# Editing a minibinder against a Pseudoalteromonas response regulator

How can a small helical protein cover an oily patch while accommodating the charges around it? This site on a Pseudoalteromonas response regulator poses that problem: its helices expose leucine, valine and methionine, bordered by acidic and basic side chains.

Target: MLLVDDEPLVEMVIKAMLKDENVAIDYASNAIEAMLMVSQNNYDIILMDIVMPELSGTDAMLKIKKHNADKQTKIIAHTSDSDTNSNAKYVELGFDDMLEKPVKQQVLINKIKYLLS

Starting binder, 76 residues: MTREERIRLYMQLGEVVIHLPESHSAALFEDLVSRDLDRARLFGRVFAVVLRRHLRRHGHVSRGARRHHRQLAALQ

Co-folded model of the target and the binder:
């Protein structure tokens, strides 16, 4: 699993939530680092922050999917957007799913298990 | 991210951290301090607010949350 977020506290909280789960977690602090790591590693799941400086999470997702067109990687939008239509919005943009920030522990665990099944 | 946006995020993350098992969060704040002391100090101030609100609402907090508060208060 790759976590992409420019706020290190988000990484630390997500890792703490998943401590007892059998999930290897890598971290990228920006979209450019994320794209480099995806070029060097295979990830089943990417949790992608949407609002980042310079290159957005949406732009990073599109570039990763173009590069990884033959891969089964799931890219989840991680966003503060709480609009009732936000899931459909992010799926229409090309994400496989979305999670509202901040995610609660059990919601994150359940989503990961669902997407990996 | 603006300072106001970061404070809002840290309030929300504080609400998550209060409910984490102590074994999951024990190293979290030490790692934050080692990587970004200014963020650790800001989160410490925010977490004190979150803890006080939680205490008023529920009358108690976990041992893990009290440990985190003491660790973060020491940074100020």
């Amino acid at each position: 699993m790759l976590l992409v977020d420019d706020e290190p506290l988000v990484e630390m909280v997500i890792k703490a939530m998943l401590k007892d789960e059998n999930v290897a977690i890598d971290y990228a602090s920006n979209a450019i680092e994320a794209m480099l790591m995806v070029s060097q590693n295979n990830y089943d799941i990417i949790l992608m922050d949407i609002v980042m400086p310079e290159l957005s999470g949406t732009d990073a997702m599109l570039k990763i999917k173009k590069h990884n067109a033959d891969k089964q990687t799931k890219i989840i939008a991680h966003t503060s957007d709480s609009d009732t239509n936000s899931n459909a919005k992010y799926v229409e943009l090309g994400f496989d799913d979305m999670l509202e920030k901040p995610v609660k522990q059990q919601v994150l665990i359940n989503k990961i298990k669902y997407l990996l099944s | 991210m603006t300072r106001e946006e970061r404070i809002r995020l840290y309030m929300q993350l504080g609400e998550v951290v209060i409910h984490l098992p102590e074994s999951h969060s024990a190293a979290l704040f030490e790692d934050l301090v080692s990587r970004d002391l200014d963020r650790a100090r800001l989160f410490g101030r925010v977490f004190a607010v979150v803890l006080r609100r939680h205490l008023r609402r529920h009358g108690h907090v976990s041992r893990g949350a009290r440990r985190h508060h003491r660790q973060l208060a020491a940074l100020q």

All structures and binding outcomes here come from computation, and none is a measurement. Edits are always to the binder, and each design is made from and compared with the best design so far.

## L13Y, S23G, L32Q, R35I

Problem: Binder L13 touches target L9 and V13, and S23 makes a backbone hydrogen bond to target K19. L32 and R35 meet target M12, with R35 also pairing with target E11. Do these edits help or harm predicted binding?

Solution: They harm it greatly, leaving no reliable pose. Losing a salt bridge and making oily contacts more polar could both contribute.

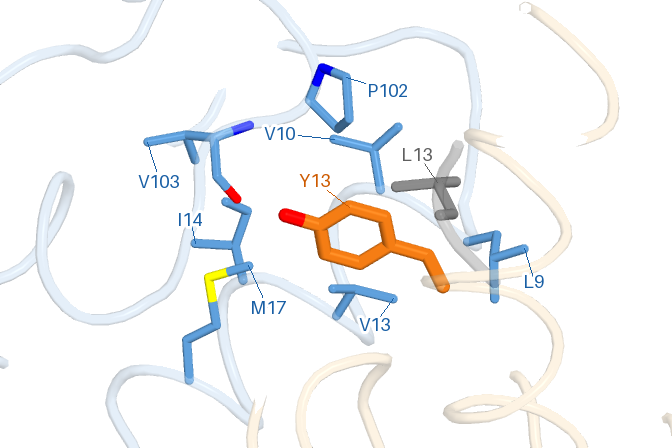
L13Y overlaid on the earlier pose near target L9, V13 and M17, with the old side chain gray, the new orange and target residues blue. Here and below, any dashes link polar atoms that lie close in one sampled model; the text counts only contacts that most of the models share.

## R6L, Y10K, Q12I, L32F

Problem: Binder R6 forms a salt bridge with target E7, and Y10 hydrogen-bonds to it. Q12 touches target P102, and L32 target M12. Is the edited binder predicted to bind more or less avidly?

Solution: Far less avidly, it seems. I12 and F32 keep their partners, but L6 merely touches E7 and K10 meets only target L9. Depriving the carboxylate of two polar partners is a plausible cost.

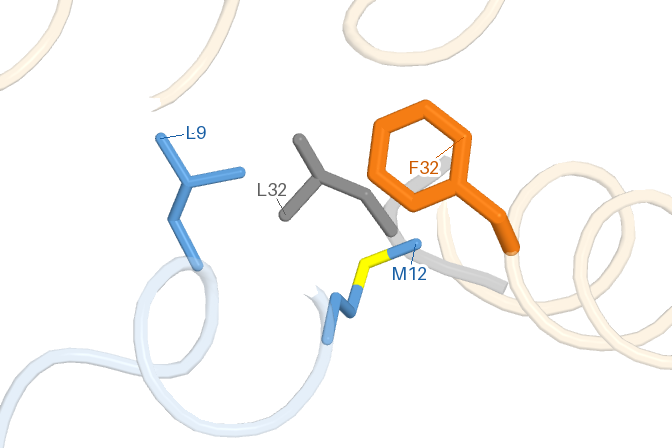
L32F beside target L9 and M12.

## V16E

Problem: Binder V16, in the first helix, rests against target M17 and P102. Does glutamate here reduce predicted binding?

Solution: No, it increases it. E16 still touches M17 and adds a salt bridge with target K104, so its length probably lets it span the oily patch and the charged rim. V16E is carried forward.

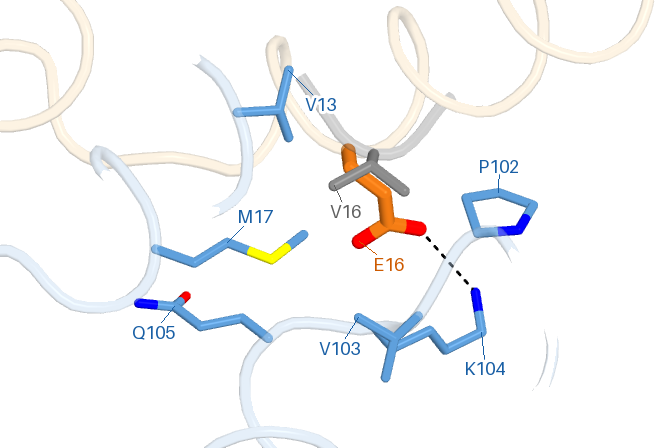
V16E near target M17, P102 and K104.

## D31L

Problem: Binder D31, in the second helix, lies against target M12. Does leucine help or harm predicted binding?

Solution: It harms it severely, and no dependable pose emerges. Leucine looks a natural partner for methionine, so the contacts do not explain this.

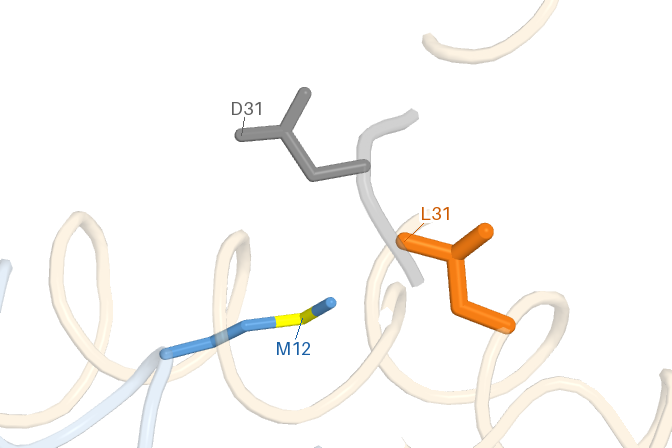
D31L overlaid on the earlier pose beside target M12.

## L20N, H24Y, L28F, R39F

Problem: Binder L20 touches target M17, and L28 target M12 and V13. H24 hydrogen-bonds to target D20 and the A16 backbone, while R39 pairs with target E7. Is modelled binding more or less avid afterward?

Solution: Much less avid, with the binder's placement uncertain. Disrupting polar links at both ends of the site may be responsible, though no edit is isolated.

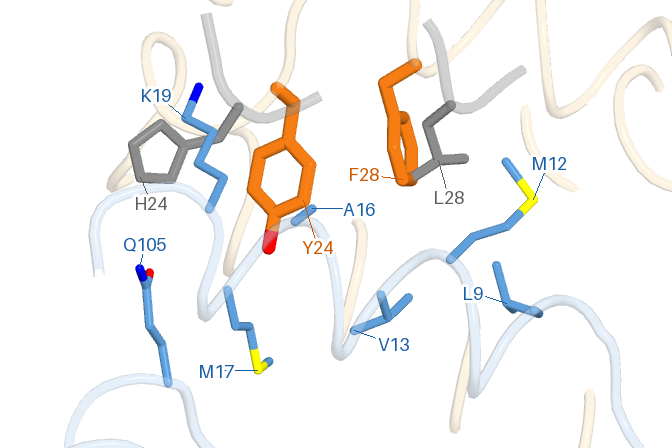
H24Y and L28F near target M12, V13, A16 and K19.

## L9V, S23L, H24F, R39I

Problem: Binder L9 now touches target K101. S23 and H24 hydrogen-bond around target K19 and D20, and R39 pairs with target E7. Do these edits reduce predicted binding?

Solution: Yes, sharply, and the model cannot place the binder with confidence. Phenylalanine and isoleucine cannot reproduce the polar bonds of H24 and R39, which may be why.

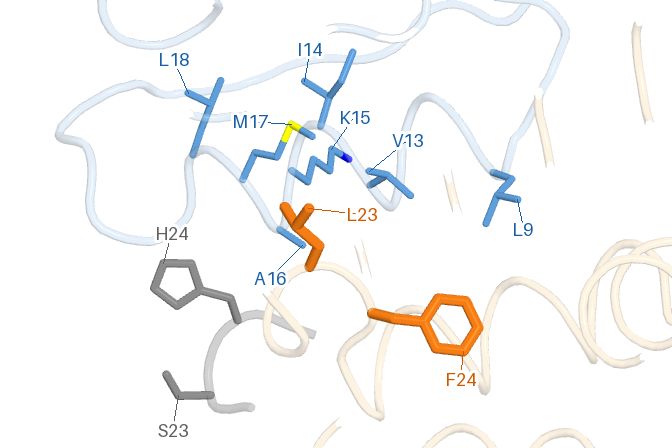
H24F and S23L overlaid on the earlier pose near target K15, A16 and M17.

## L9I, Y10R, L32I, R39Y

Problem: Binder L9 meets target K101, L32 meets target M12, and both Y10 and R39 bond to target E7. Do the edits help or harm predicted binding?

Solution: They harm it. R10 gains a salt bridge to E7, but Y39 has no stable contact and both isoleucines only graze the target. Contacts shift elsewhere too, and the new charge pair apparently cannot offset the losses.

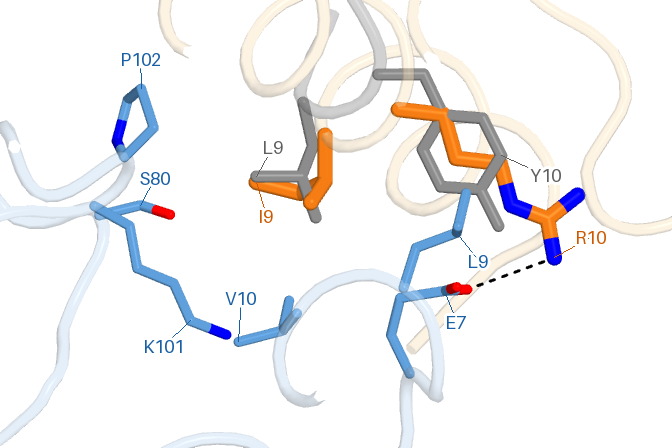
Y10R and L9I near target E7, L9, V10 and K101.

## L9F

Problem: Binder L9, in the first helix, touches target K101. With phenylalanine, is predicted binding more or less avid?

Solution: Far less avid, it seems. F9 reaches target V10 as well as K101, but binder L13 loses V10 and R35 loses target M12. The ring may nudge the binder out of position.

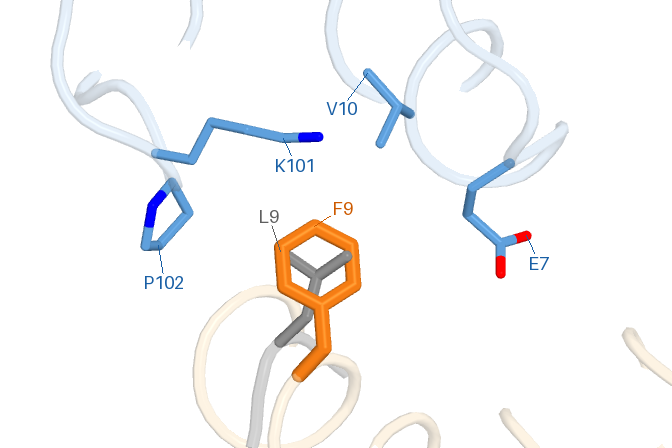
L9F near target V10 and K101.

## S23D, R35K, L42F, L55R

Problem: Binder S23 makes a backbone hydrogen bond to target K19, and R35 meets target E11 and M12. L42 and L55, in the third helix, make no lasting target contact. Do these edits reduce predicted binding?

Solution: No, they increase it, and all four are carried forward. The edited residues explain little: D23 nears the like charge of target D20, K35 loses the salt bridge and nears target K15, and F42 and R55 still lack stable contacts. The gain may come from a subtle reseating, as binder L20, A27 and L32 newly touch target Q105, K19 and L9, respectively.

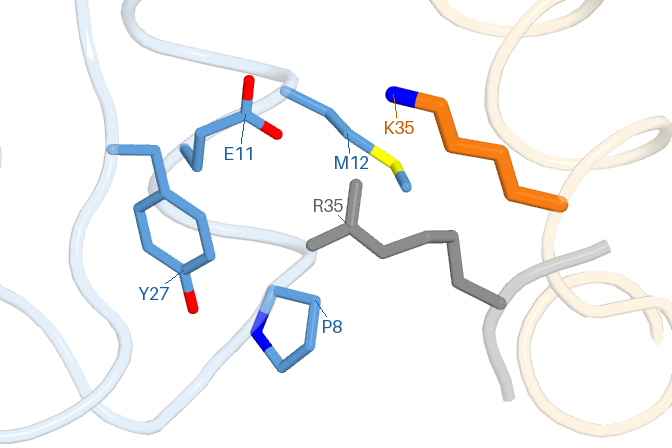
R35K near target E11 and M12.

## L9M, Y10F, L32Y

Problem: Binder L9 now touches target E7 and V10, Y10 hydrogen-bonds to E7, and L32 meets target L9 and M12. Do the edits help or harm predicted binding?

Solution: They harm it greatly. M9 loses V10, F10 lacks the hydroxyl that bonds to E7, and Y32 trades M12 for target P8. Any of these could contribute.

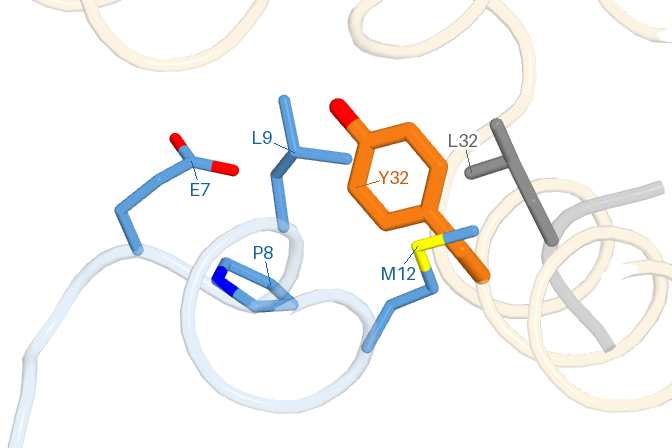
L32Y near target P8, L9 and M12.

## L32I

Problem: Binder L32 lies against target L9 and M12. Does its isomer give more or less avid binding in the model?

Solution: Far less avid, with no trustworthy pose. Size and oiliness are conserved, so shape probably matters: isoleucine branches nearer the backbone and may fit this spot or the helix less well.

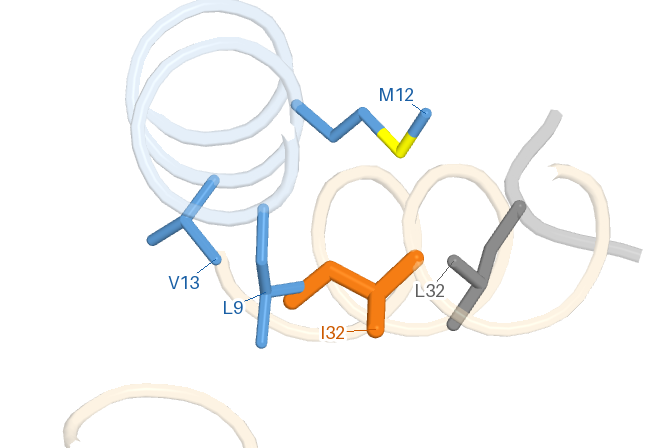
L32I overlaid on the earlier pose near target L9, M12 and V13.

## D23A, A27Y, L32Y

Problem: Binder D23 sits near target D20, A27 touches target K19, and L32 meets target L9 and M12. Do these edits reduce predicted binding?

Solution: Yes, drastically, and the pose becomes uncertain. Two bulky rings may crowd the second helix's contact face, outweighing any relief from charge repulsion.

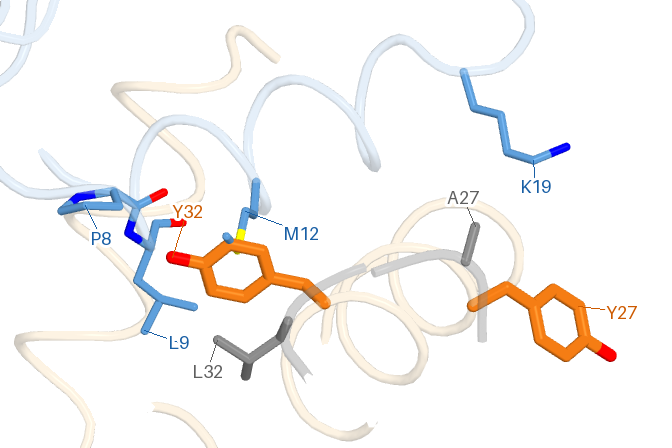
L32Y and A27Y overlaid on the earlier pose near target L9, M12 and K19.

## R6N, Y10R, E16D, L20P

Problem: Binder R6 and Y10 bond to target E7, E16 pairs with target K104, and L20 touches target M17 and Q105. Do the edits help or harm predicted binding?

Solution: They harm it badly, and no convincing pose remains. N6 has no charge, D16 has less reach and P20 constrains the loop, so several causes are possible.

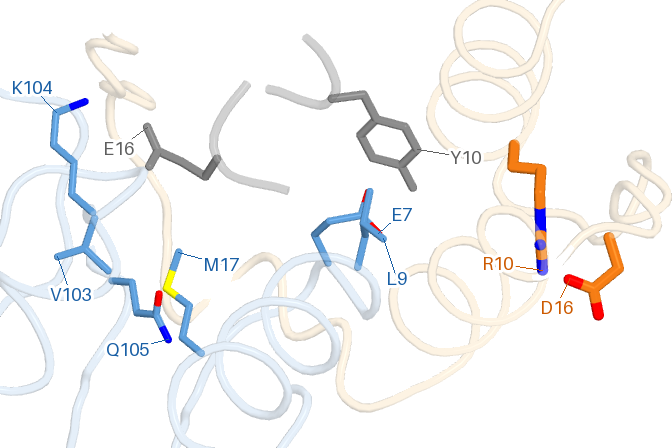
E16D and Y10R overlaid on the earlier pose near target E7, M17 and K104.

## D31L, with D23 and K35 present

Problem: Binder D31 now only brushes target M12. With leucine here, is predicted binding more or less avid?

Solution: Far less avid, again without a reliable pose. So faint a contact cannot explain this; aspartate may instead support the binder's own structure.

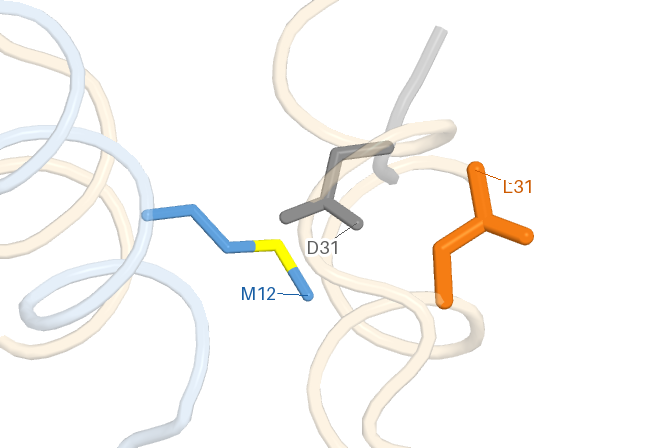
D31L overlaid on the preceding best pose beside target M12.

## E16Q, L28F, L32F, K35M

Problem: Binder E16 pairs with target K104, while L28, L32 and K35 all touch target M12. Do these edits reduce predicted binding?

Solution: Yes, they reduce it. Q16 exchanges the salt bridge for a hydrogen bond to the target V103 backbone, and F28, F32 and M35 all meet target L9 and M12. Crowding or the lost charge could be the cost, but extra contacts alone do not suffice.

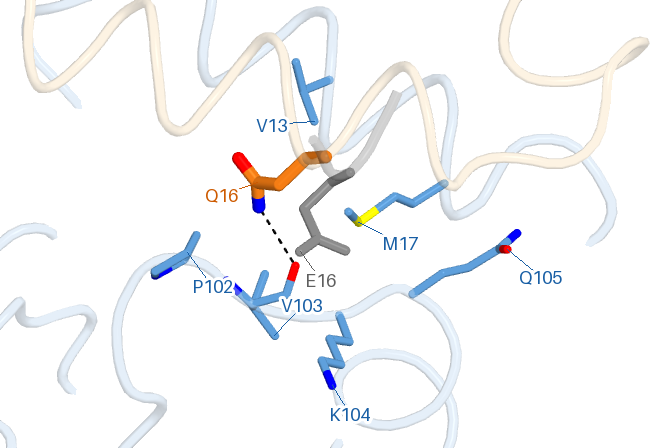
E16Q near target M17, V103 and K104.

## S25Q, L28F, H54Y

Problem: Binder L28 touches target M12 and V13, while S25 and H54 have no persistent target contact. Do the edits help or harm predicted binding?

Solution: They help, and all three are kept. F28 extends to target L9, whereas Q25 and Y54 gain no stable contact. Binder Q12 reaches target K101, and E16 swaps its K104 salt bridge for a hydrogen bond to the V103 backbone. The ring plausibly covers the patch better, but it is never tested alone and also appears in two poorer designs.

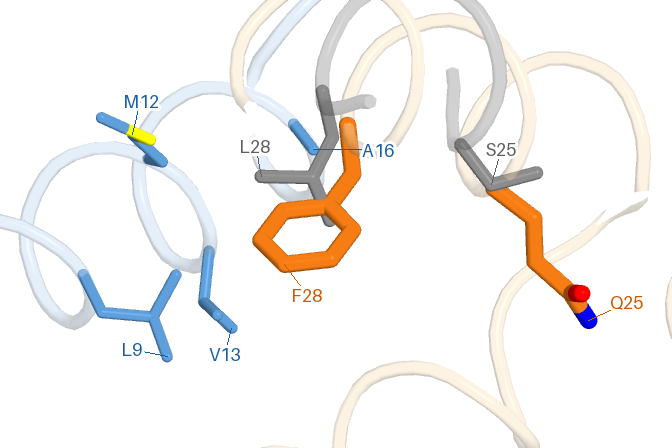
L28F and S25Q with target L9, M12, V13 and A16.

## What the target asks of a binder

The best design overall combines V16E, S23D, S25Q, L28F, R35K, L42F, H54Y and L55R. It is predicted to bind far better than the start, with a confidently modelled interface.

Final binder: MTREERIRLYMQLGEEVIHLPEDHQAAFFEDLVSKDLDRARFFGRVFAVVLRRYRRRHGHVSRGARRHHRQLAALQ

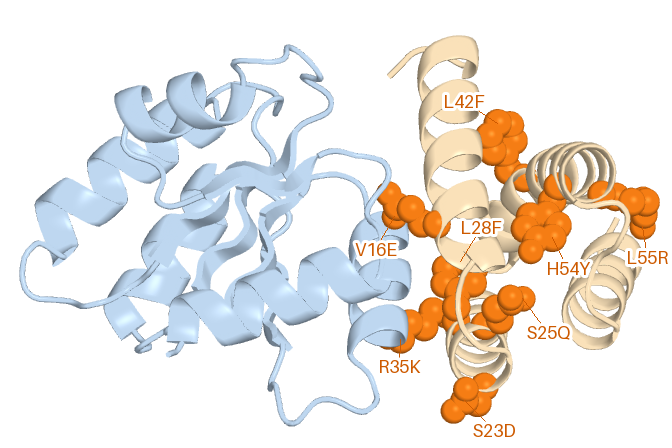
The final complex, with the target pale blue, the binder pale orange and side chains that differ from the start as orange spheres.

The predictions favor hydrophobic side chains of the right shape over target L9, M12, V13 and M17, supplied here by binder L13, V17, L20, F28, L32 and F43. They also favor polar partners at the rim: binder Y10 and R39 at target E7, and glutamate at binder position 16 beside target V103 and K104. In the final model, binder D23 pairs with target K19 and H24 hydrogen-bonds to target Q105. Of these features, only E16 is shown to help by an edit made alone.

The clearest things to avoid are phenylalanine at binder position 9, leucine at 31 and isoleucine at 32, each very damaging to predicted binding by itself. Replacing binder R6, Y10, H24 or R39 also fares poorly, though only in combination with other edits. The predictions favor a closely fitted oily center with a polar border over simply adding bulk or grease.